Substitutions in a minibinder against a 5'-nucleotidase domain protein

The target, a 5'-nucleotidase C-terminal domain-containing protein from a Marinimicrobia bacterium: MGGLARKATIIENLSNQNINPIVLDAGDLFFKKDKIEPGITTDIAKINANIIVESFNKMGCDAFSPGSKDFASGLKFLKSLEKKSNFPFISANLANKKGELLFQPYVINKHKGNRVAIVGLTSEFVSSEVTVLEPILALQNIVNKIGSDADLLILLFNASDSDLNNLYSSQIPVDFVLRSKGRVRSSDGGSKIPTYSAGDRGKIIYRFDLNLVDSNLPFIDIAWSENTNDRINSRLNKMKKGDESAVLEFLYKDDPATLNRIKNYKNQLEMANQLLENAINTVGFSKIELGKTVFDRPDILKIVDRGKVKIKDISGPPIGPILPPQPDHKGRMPGDAHYNHNH

The starting 94-residue minibinder: MEVEVSLTRDEDGRLVLRAVLSSEEGGIEVDRERRFAPDASVAELFEAEPELFDSAAEEFAERLGDPLLERGLRKELQRKLYEVLERVAAEQAR

Modelled complex:
Amino acid sequence: MGGLARKATIIENLSNQNINPIVLDAGDLFFKKDKIEPGITTDIAKINANIIVESFNKMGCDAFSPGSKDFASGLKFLKSLEKKSNFPFISANLANKKGELLFQPYVINKHKGNRVAIVGLTSEFVSSEVTVLEPILALQNIVNKIGSDADLLILLFNASDSDLNNLYSSQIPVDFVLRSKGRVRSSDGGSKIPTYSAGDRGKIIYRFDLNLVDSNLPFIDIAWSENTNDRINSRLNKMKKGDESAVLEFLYKDDPATLNRIKNYKNQLEMANQLLENAINTVGFSKIELGKTVFDRPDILKIVDRGKVKIKDISGPPIGPILPPQPDHKGRMPGDAHYNHNH
Amino acid sequence: MEVEVSLTRDEDGRLVLRAVLSSEEGGIEVDRERRFAPDASVAELFEAEPELFDSAAEEFAERLGDPLLERGLRKELQRKLYEVLERVAAEQAR
Repeated sequence: MGGLARKATIIENLSNQNINPIVLDAGDLFFKKDKIEPGITTDIAKINANIIVESFNKMGCDAFSPGSKDFASGLKFLKSLEKKSNFPFISANLANKKGELLFQPYVINKHKGNRVAIVGLTSEFVSSEVTVLEPILALQNIVNKIGSDADLLILLFNASDSDLNNLYSSQIPVDFVLRSKGRVRSSDGGSKIPTYSAGDRGKIIYRFDLNLVDSNLPFIDIAWSENTNDRINSRLNKMKKGDESAVLEFLYKDDPATLNRIKNYKNQLEMANQLLENAINTVGFSKIELGKTVFDRPDILKIVDRGKVKIKDISGPPIGPILPPQPDHKGRMPGDAHYNHNH
Repeated sequence: MEVEVSLTRDEDGRLVLRAVLSSEEGGIEVDRERRFAPDASVAELFEAEPELFDSAAEEFAERLGDPLLERGLRKELQRKLYEVLERVAAEQAR
């Protein structure tokens, strides 16, 4: 639950700057495991899921795409969360056993004169309640329905690597992928759709700045190109061996293999710069750390604190051997030997 | 369905930018190319997109009977051009 109140502060600050971000979640939001032990563990997990919904309702969320782990307490519970939510749960390919979609397949948001289509998609998983329709075919059907009604398309994809590869070879006009699995931080280069995975915790907000100029052109990932340039420049600087004034071609004039490597690096730098200069639509990536300088937004903190109280009330004192009073793991010594309430 | 972009040199040393879109299931292939001066700039290659890539994507989508495919094909062709240019830069530095 950490970071929800700080996250809300950052989102509010951006809105106060008239940025008005689109806030999205690509799945595996409510639960961290496919299965949860019955009893108190499940009850705690459900309380935490409701805290997330209540918090998102206050801070704002534009769309959520259920992932496989979001079904860990069953379809009925997930639908109960949807009913409490003021933001859409979207999926183009999660269906009941009769093949009927469980959630609306997409939304179109207007943002500063642009029509932003947001589609939810989930890779195959085994369920007694859910049929996962083949994701690439389902996506194609939804894109056909959207037609020319969108200027860009964002895909929220709880994706296997195999389905991502199928997407990349599909020629479906997806502009950006937010993935809820894997560790991909940027696209694999010019032939692939920019794809980022969210982190596994609420310690960092990932911010993407999509600059749309021409809806018929792809987005070029600036962060990947900049990191590549930095890596090559670092290697070239190391070849100077601490002499900032060194001319590499002169320093290595008698070493043809090294001269060729220097030429290769310089050609790669020049091409990377030319590709950036010719980019029309761009994706910028940055991280916003939720550190000590980010205060907790009071209304969200209140929601989190009420949830902690509910969890404490159903958890009760530890059950086990009777022992002498022990210090609280959070550094509080129980004097009257209390660790989470006066008992 | 496959989308290929290549950049080669002809017998006169001119740069040849080629786009090939193919579907074995439909027996359809669209093959377009543009020739440039031997020292053509990257900007000149990207300026060819309206004539080369758009016309190829439009014809291929029309022959498949799926006009909504055209936009995705245009984007893929552009992405492939980025990949080819990165590869050529790395190889020419040997």

The site combines target loops, around Gln171 to Asp175, Ser191 and Asn216 to Ile220, with a helix bearing Met271 and Leu275. The binder lays its second helix across both, assisted by Val42 and Phe46 of its first. Residues numbered up to 94 belong to the binder, and all higher numbers to the target.

Every structure and effect on binding described here is a computed estimate, not a measurement. Each mutant is built on and compared with the best design so far, called the reference.

1. The first mutant combines P50Y, E76H and A89G. Pro50, in the first helix, has no lasting target contact, while in the second helix Glu76 touches the target's Gln171 and Ala89 its Met271. Predicted binding is far weaker, and the starting design remains the reference. No reliable placement on the target emerges. Glycine may loosen the helix and give up a nonpolar contact, but the three effects cannot be separated.

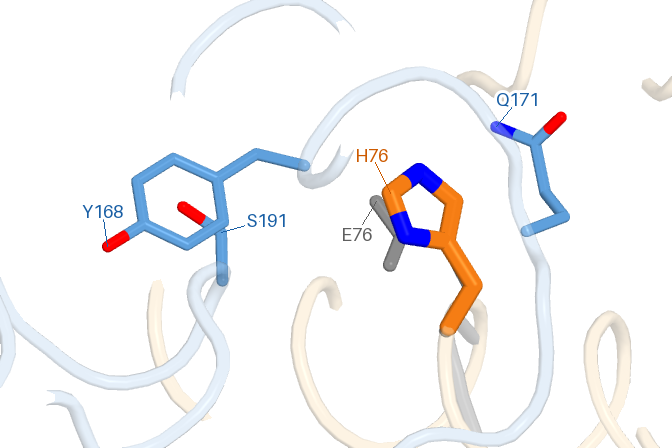
E76H superposed on the reference pose near Tyr168, Gln171 and Ser191, with the old side chain gray, the new one orange and target residues blue. The close-ups each come from a single predicted structure, whose polar contacts are dashed; the text goes by what most predictions agree on, which may be fewer bonds.

2. Y82S replaces a second-helix tyrosine that rests against the target's Ile220 and Leu275 and hydrogen-bonds to the Leu275 backbone. The substitution is predicted to be severely damaging and is dropped. The binding mode becomes uncertain. Serine retains a hydroxyl, but is probably too short to cover those nonpolar side chains or reach the backbone.

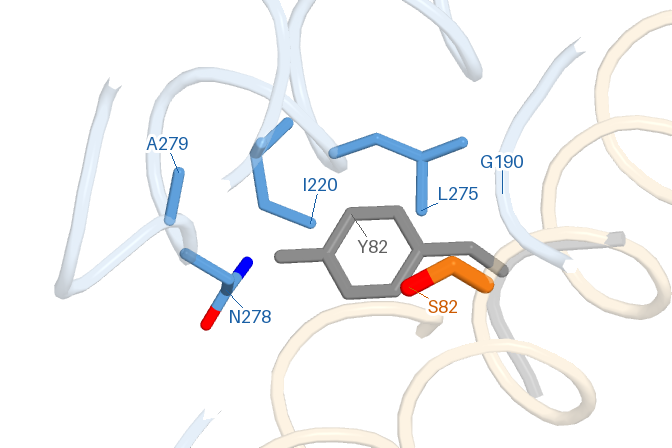
Y82S superposed on the reference pose beside the target's Ile220, Leu275 and Asn278.

3. R94H alters the binder's last residue, whose backbone hydrogen-bonds to the target's Asn260. It is predicted to be tolerated, with essentially no change, and the reference stands. His94 makes no persistent contact. Elsewhere, Tyr82 gains backbone partners in Asn278 and Ala279, while Arg71, Leu85 and Glu86 lose their contacts with Ala150, Met271 and Leu275, respectively. The tail appears to contribute little.

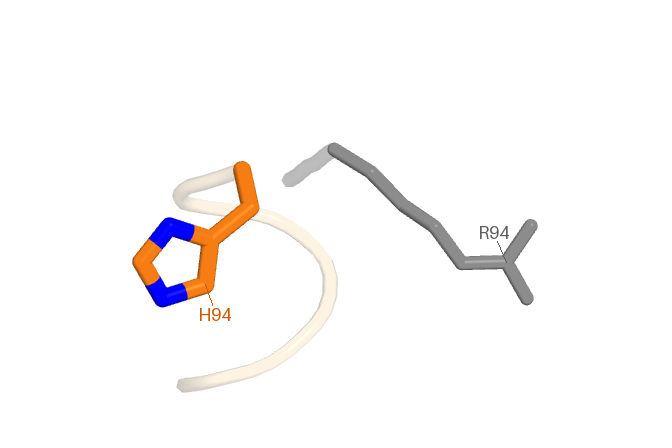
R94H with the earlier binder superposed on the new pose, and no target residue close enough to draw.

4. F46L, E76Q and R79N are made together. Phe46 lies against the target's Leu275 and Asn278, and Glu76 against Gln171. Arg79, in the second helix, runs alongside Ser191, Lys192 and Pro218 and hydrogen-bonds to the Val174 backbone. The mutant is predicted to bind much worse and is discarded. It has no well-defined position on the target. Leucine offers less surface than phenylalanine and asparagine less reach than arginine, so either could be responsible, although Gln76 is not excluded.

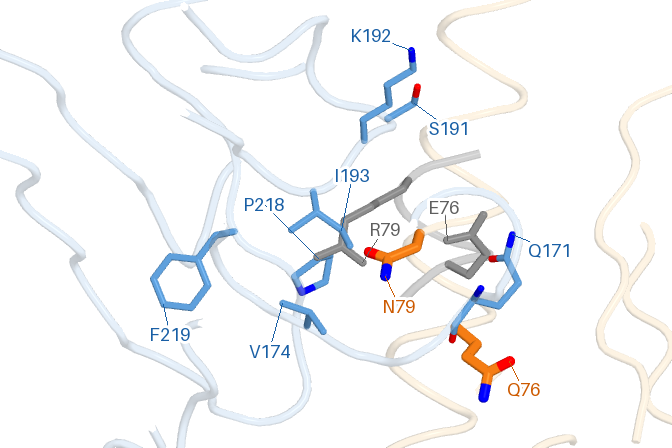
R79N and E76Q among the target's Gln171, Val174, Ser191, Lys192 and Pro218.

5. G72L adds a side chain where the second helix only grazes the target's Gln171 and Pro173. The change is computed to be strongly unfavorable, so glycine stays. No dependable complex is obtained. Glycine probably lets the helix approach this loop closely, leaving no room for a large side chain. A position with little contact is not necessarily free to vary.

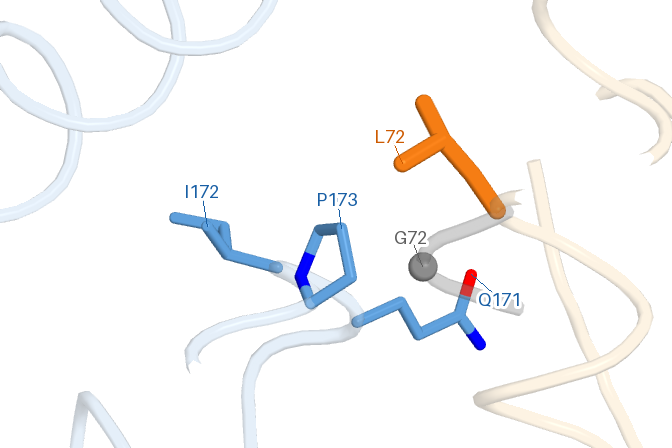
G72L next to the target's Gln171, Ile172 and Pro173.

6. K75R, L85F and E86N all fall in the second helix. Lys75 forms a salt bridge with the target's Asp175 amid Pro173, Asn216 and Leu217. Leu85 touches Met271 and Leu275, and Glu86 touches Leu275. Predicted binding is much weaker, and none is kept. The binder's placement is unresolved. Arginine preserves charge and phenylalanine preserves nonpolar character, but both are bulkier and may fit poorly. The part played by Asn86 is unknown.

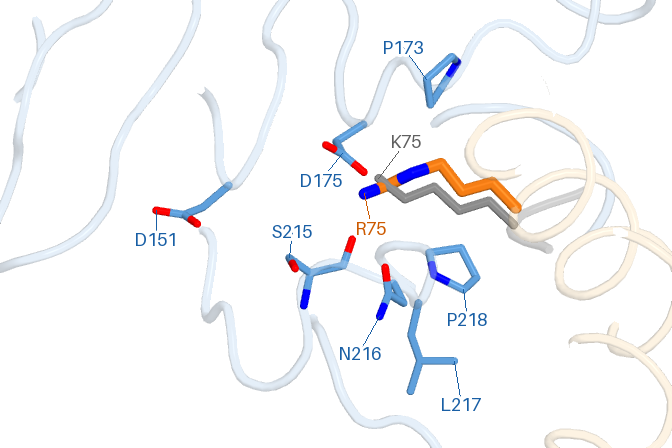
K75R superposed on the reference pose near the target's Pro173, Asp175, Asn216 and Leu217.

7. F46K exchanges the first-helix ring that contacts the target's Leu275 and Asn278 for a charged chain. This is predicted to be highly damaging, and Phe46 is retained. The model cannot place the mutant with confidence. Lysine is presumably a poor cover for Leu275, and the ring may also help hold the binder's helices together.

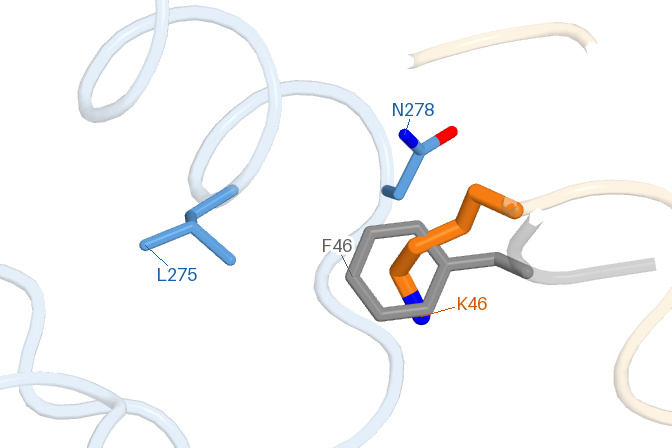
F46K facing the target's Leu275 and Asn278.

8. The next mutant carries G72H, R79W and A89S. Gly72 sits near the target's Pro173, Arg79 reaches between loops to the Val174 backbone, and Ala89 meets Met271. It is predicted to bind far worse, leaving the reference unchanged. No trustworthy arrangement is found. Histidine may crowd position 72 as leucine seems to, and rigid tryptophan is unlikely to follow arginine's path, but no substitution is isolated here.

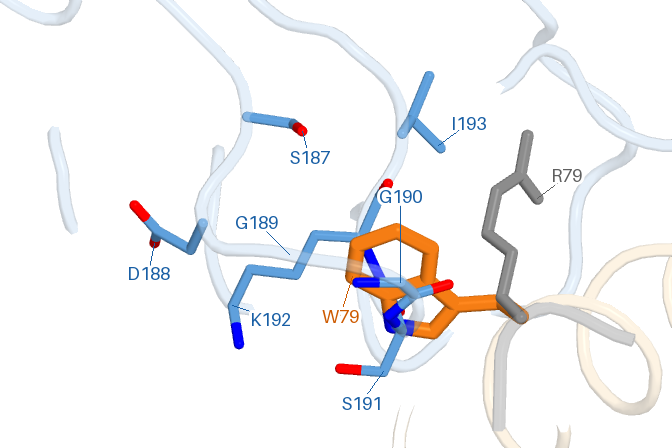
R79W superposed on the reference pose along the target's Ser187 to Ile193.

9. E76H, Y82R and E86W change residues that touch the target's Gln171, its Ile220 and Leu275, and its Leu275, respectively. Predicted binding is much stronger, and this mutant becomes the reference. His76 keeps Gln171, adds Ser169 and hydrogen-bonds to the Ser170 backbone. Arg82 lies along Gly190, Ile220 and Leu275, while Trp86 spreads over Trp224, Met271 and Leu275. Elsewhere, Arg71 gains a hydrogen bond to Asn216, Phe46 trades Leu275 for Gln274, and Leu85 loses Leu275. Burying a nonpolar patch under tryptophan instead of glutamate is a plausible source of the gain, though the credit belongs to the set. E76H also appeared in mutant 1, so it is not harmful in every setting.

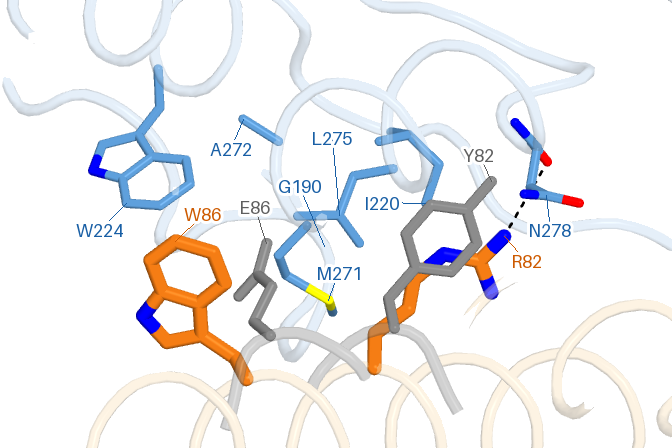
Y82R and E86W with the target's Gly190, Ile220, Trp224, Met271 and Leu275.

10. L68Y, H76R and R82Y are applied to this new reference. Leu68, in the second helix, touches the target's Gly147, His76 the stretch from Ser169 to Gln171, and Arg82 Gly190, Ile220 and Leu275. The combination is predicted to be tolerated but about neutral, and is not adopted. Tyr68 only skims Asn144 and Gly147. Arg76 hydrogen-bonds to Gln171 and the Ser169 backbone, and Tyr82 covers the same residues as arginine while bonding to the Leu275 and Ala279 backbones. Arg79 switches its backbone partner from Val174 to Gly190. Unless opposing effects cancel, positions 76 and 82 each accept either side chain, which would fit a leading role for the retained Trp86.

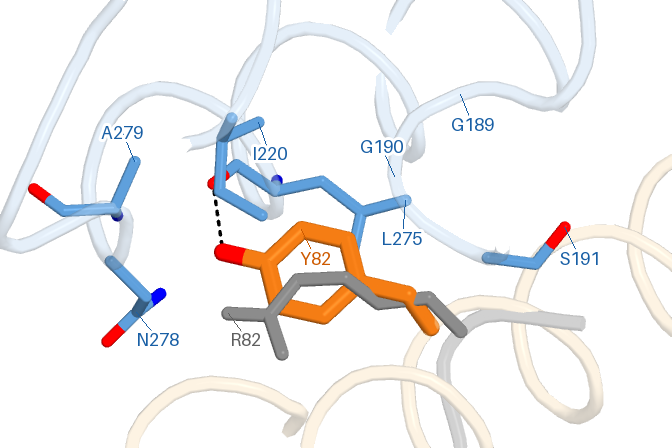
R82Y beside the target's Gly190, Ile220, Leu275 and Ala279.

11. A90Q lengthens a residue near the end of the second helix that has no stable target contact in the reference. The substitution is predicted to be advantageous and joins E76H, Y82R and E86W in a new reference. Gln90 reaches the target's Gln268. Phe46 moves back from Gln274 to Leu275, Leu68 meets Asn144, and Arg74 meets Asn216. Glutamine suits a helix and probably extends the interface along this polar edge, although the distant adjustments may contribute too.

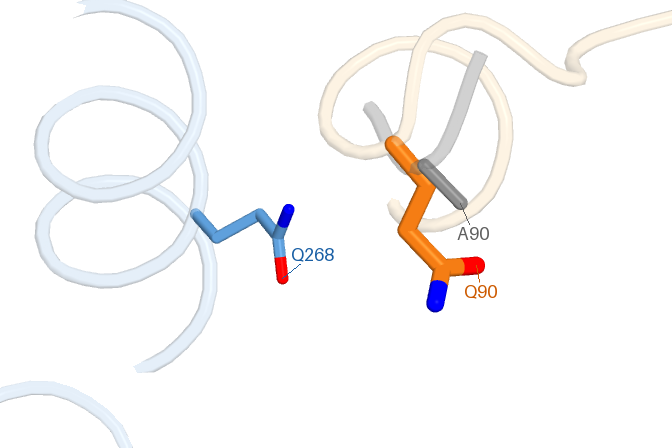
A90Q opposite the target's Gln268.

12. R82S shortens an arginine that now contacts the target's Gly190, Ile220 and Leu275 and hydrogen-bonds to the backbones of Leu275 and Asn278. The mutant is predicted to bind much worse and is set aside. Its docking is uncertain, as with Y82S. Even with Trp86 present, this position seems to need a long side chain with a nonpolar body and a hydrogen-bond donor at its tip, which tyrosine and arginine both supply.

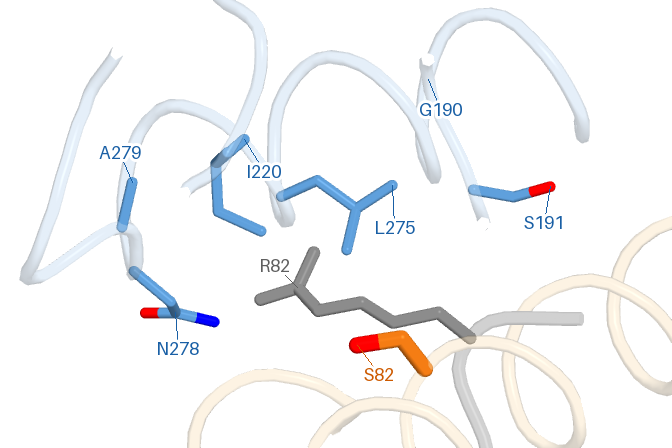
R82S near the target's Gly190, Ile220, Leu275 and Asn278.

13. F46L is combined with R74I and E83K. Phe46 contacts the target's Leu275 and Asn278, and in the second helix Arg74 contacts Asn216 and Glu83 contacts Ser191. Together they are computed to be very unfavorable, and the reference holds. No convincing complex forms in the model. The loss of the ring again is suspect, but so are a β-branched isoleucine within a helix and a new positive charge near the target's Lys192.

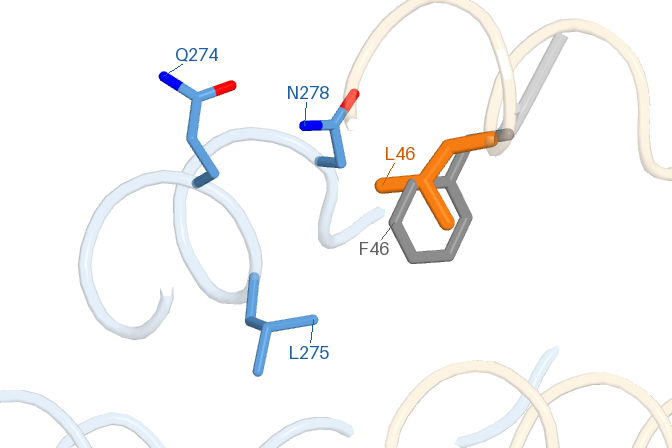
F46L superposed on the reference pose by the target's Gln274, Leu275 and Asn278.

14. E49Q, R82E and E83V come next. Glu49, in the first helix, brushes the target's Leu217, Arg82 spans Gly190, Ile220 and Leu275, and Glu83 touches Ser191. Predicted binding is far weaker, so all are rejected. The binder's orientation is left undetermined. Glutamate at 82 is shorter than arginine and cannot donate hydrogen bonds to backbone carbonyls, while valine is a poor helix former. Their shares in the loss are unknown.

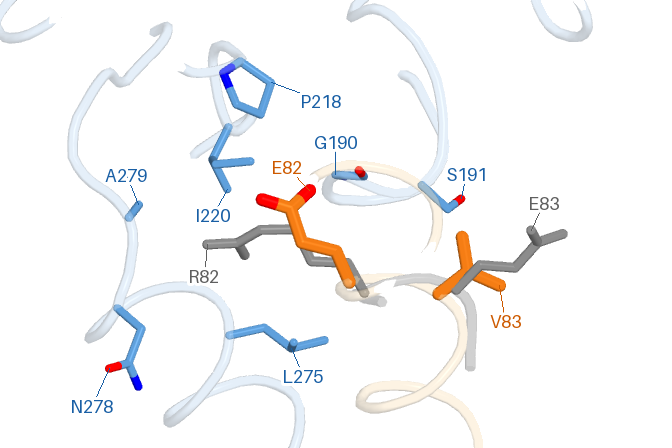
R82E and E83V with the target's Gly190, Ser191, Ile220 and Leu275.

15. R79E reverses the charge of a residue that lies against the target's Ser191, Lys192, Ile193 and Pro218 and hydrogen-bonds to the Val174 backbone. It is predicted to be severely damaging, and Arg79 stays. No credible binding mode remains. Glutamate probably lacks the reach and the donor groups needed here, and may be repelled by the nearby Asp175. The mutants containing asparagine or tryptophan at 79 are consistent with a need for a long, flexible donor.

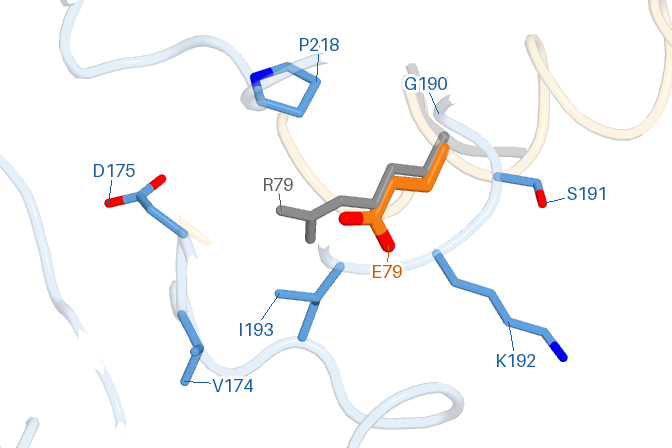
R79E among the target's Val174, Asp175, Ser191, Lys192, Ile193 and Pro218.

The best design is mutant 11, carrying E76H, Y82R, E86W and A90Q. It is predicted to bind far better than the start, with a confidently modelled interface.

Its sequence: MEVEVSLTRDEDGRLVLRAVLSSEEGGIEVDRERRFAPDASVAELFEAEPELFDSAAEEFAERLGDPLLERGLRKHLQRKLREVLWRVAQEQAR

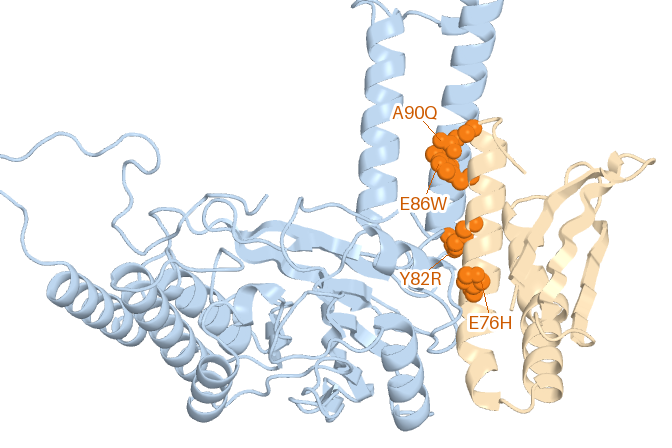
The final complex, with the target pale blue, the binder pale orange and the side chains that differ from the start as orange spheres.

The predictions favor a binder helix that covers the target's nonpolar patch while hydrogen-bonding to exposed backbone nearby. Over Trp224, Met271 and Leu275, they favor Trp86 flanked by Leu85 and Ala89, with Phe46 beside them and Gln90 reaching Gln268. Position 82 needs a long donor, arginine or tyrosine, across Ile220 and Leu275. On the loop side, the best design keeps Arg79 directed at the Val174 backbone and Lys75 paired with Asp175, and histidine or arginine at 76 can engage Ser169 to Gln171.

Single substitutions give the clearest warnings: the predictions disfavor bulk at Gly72, serine at 82, glutamate at 79 and lysine at 46. The preferences at 75, 76, 85, 86 and 89 are less certain, because those positions change only alongside others.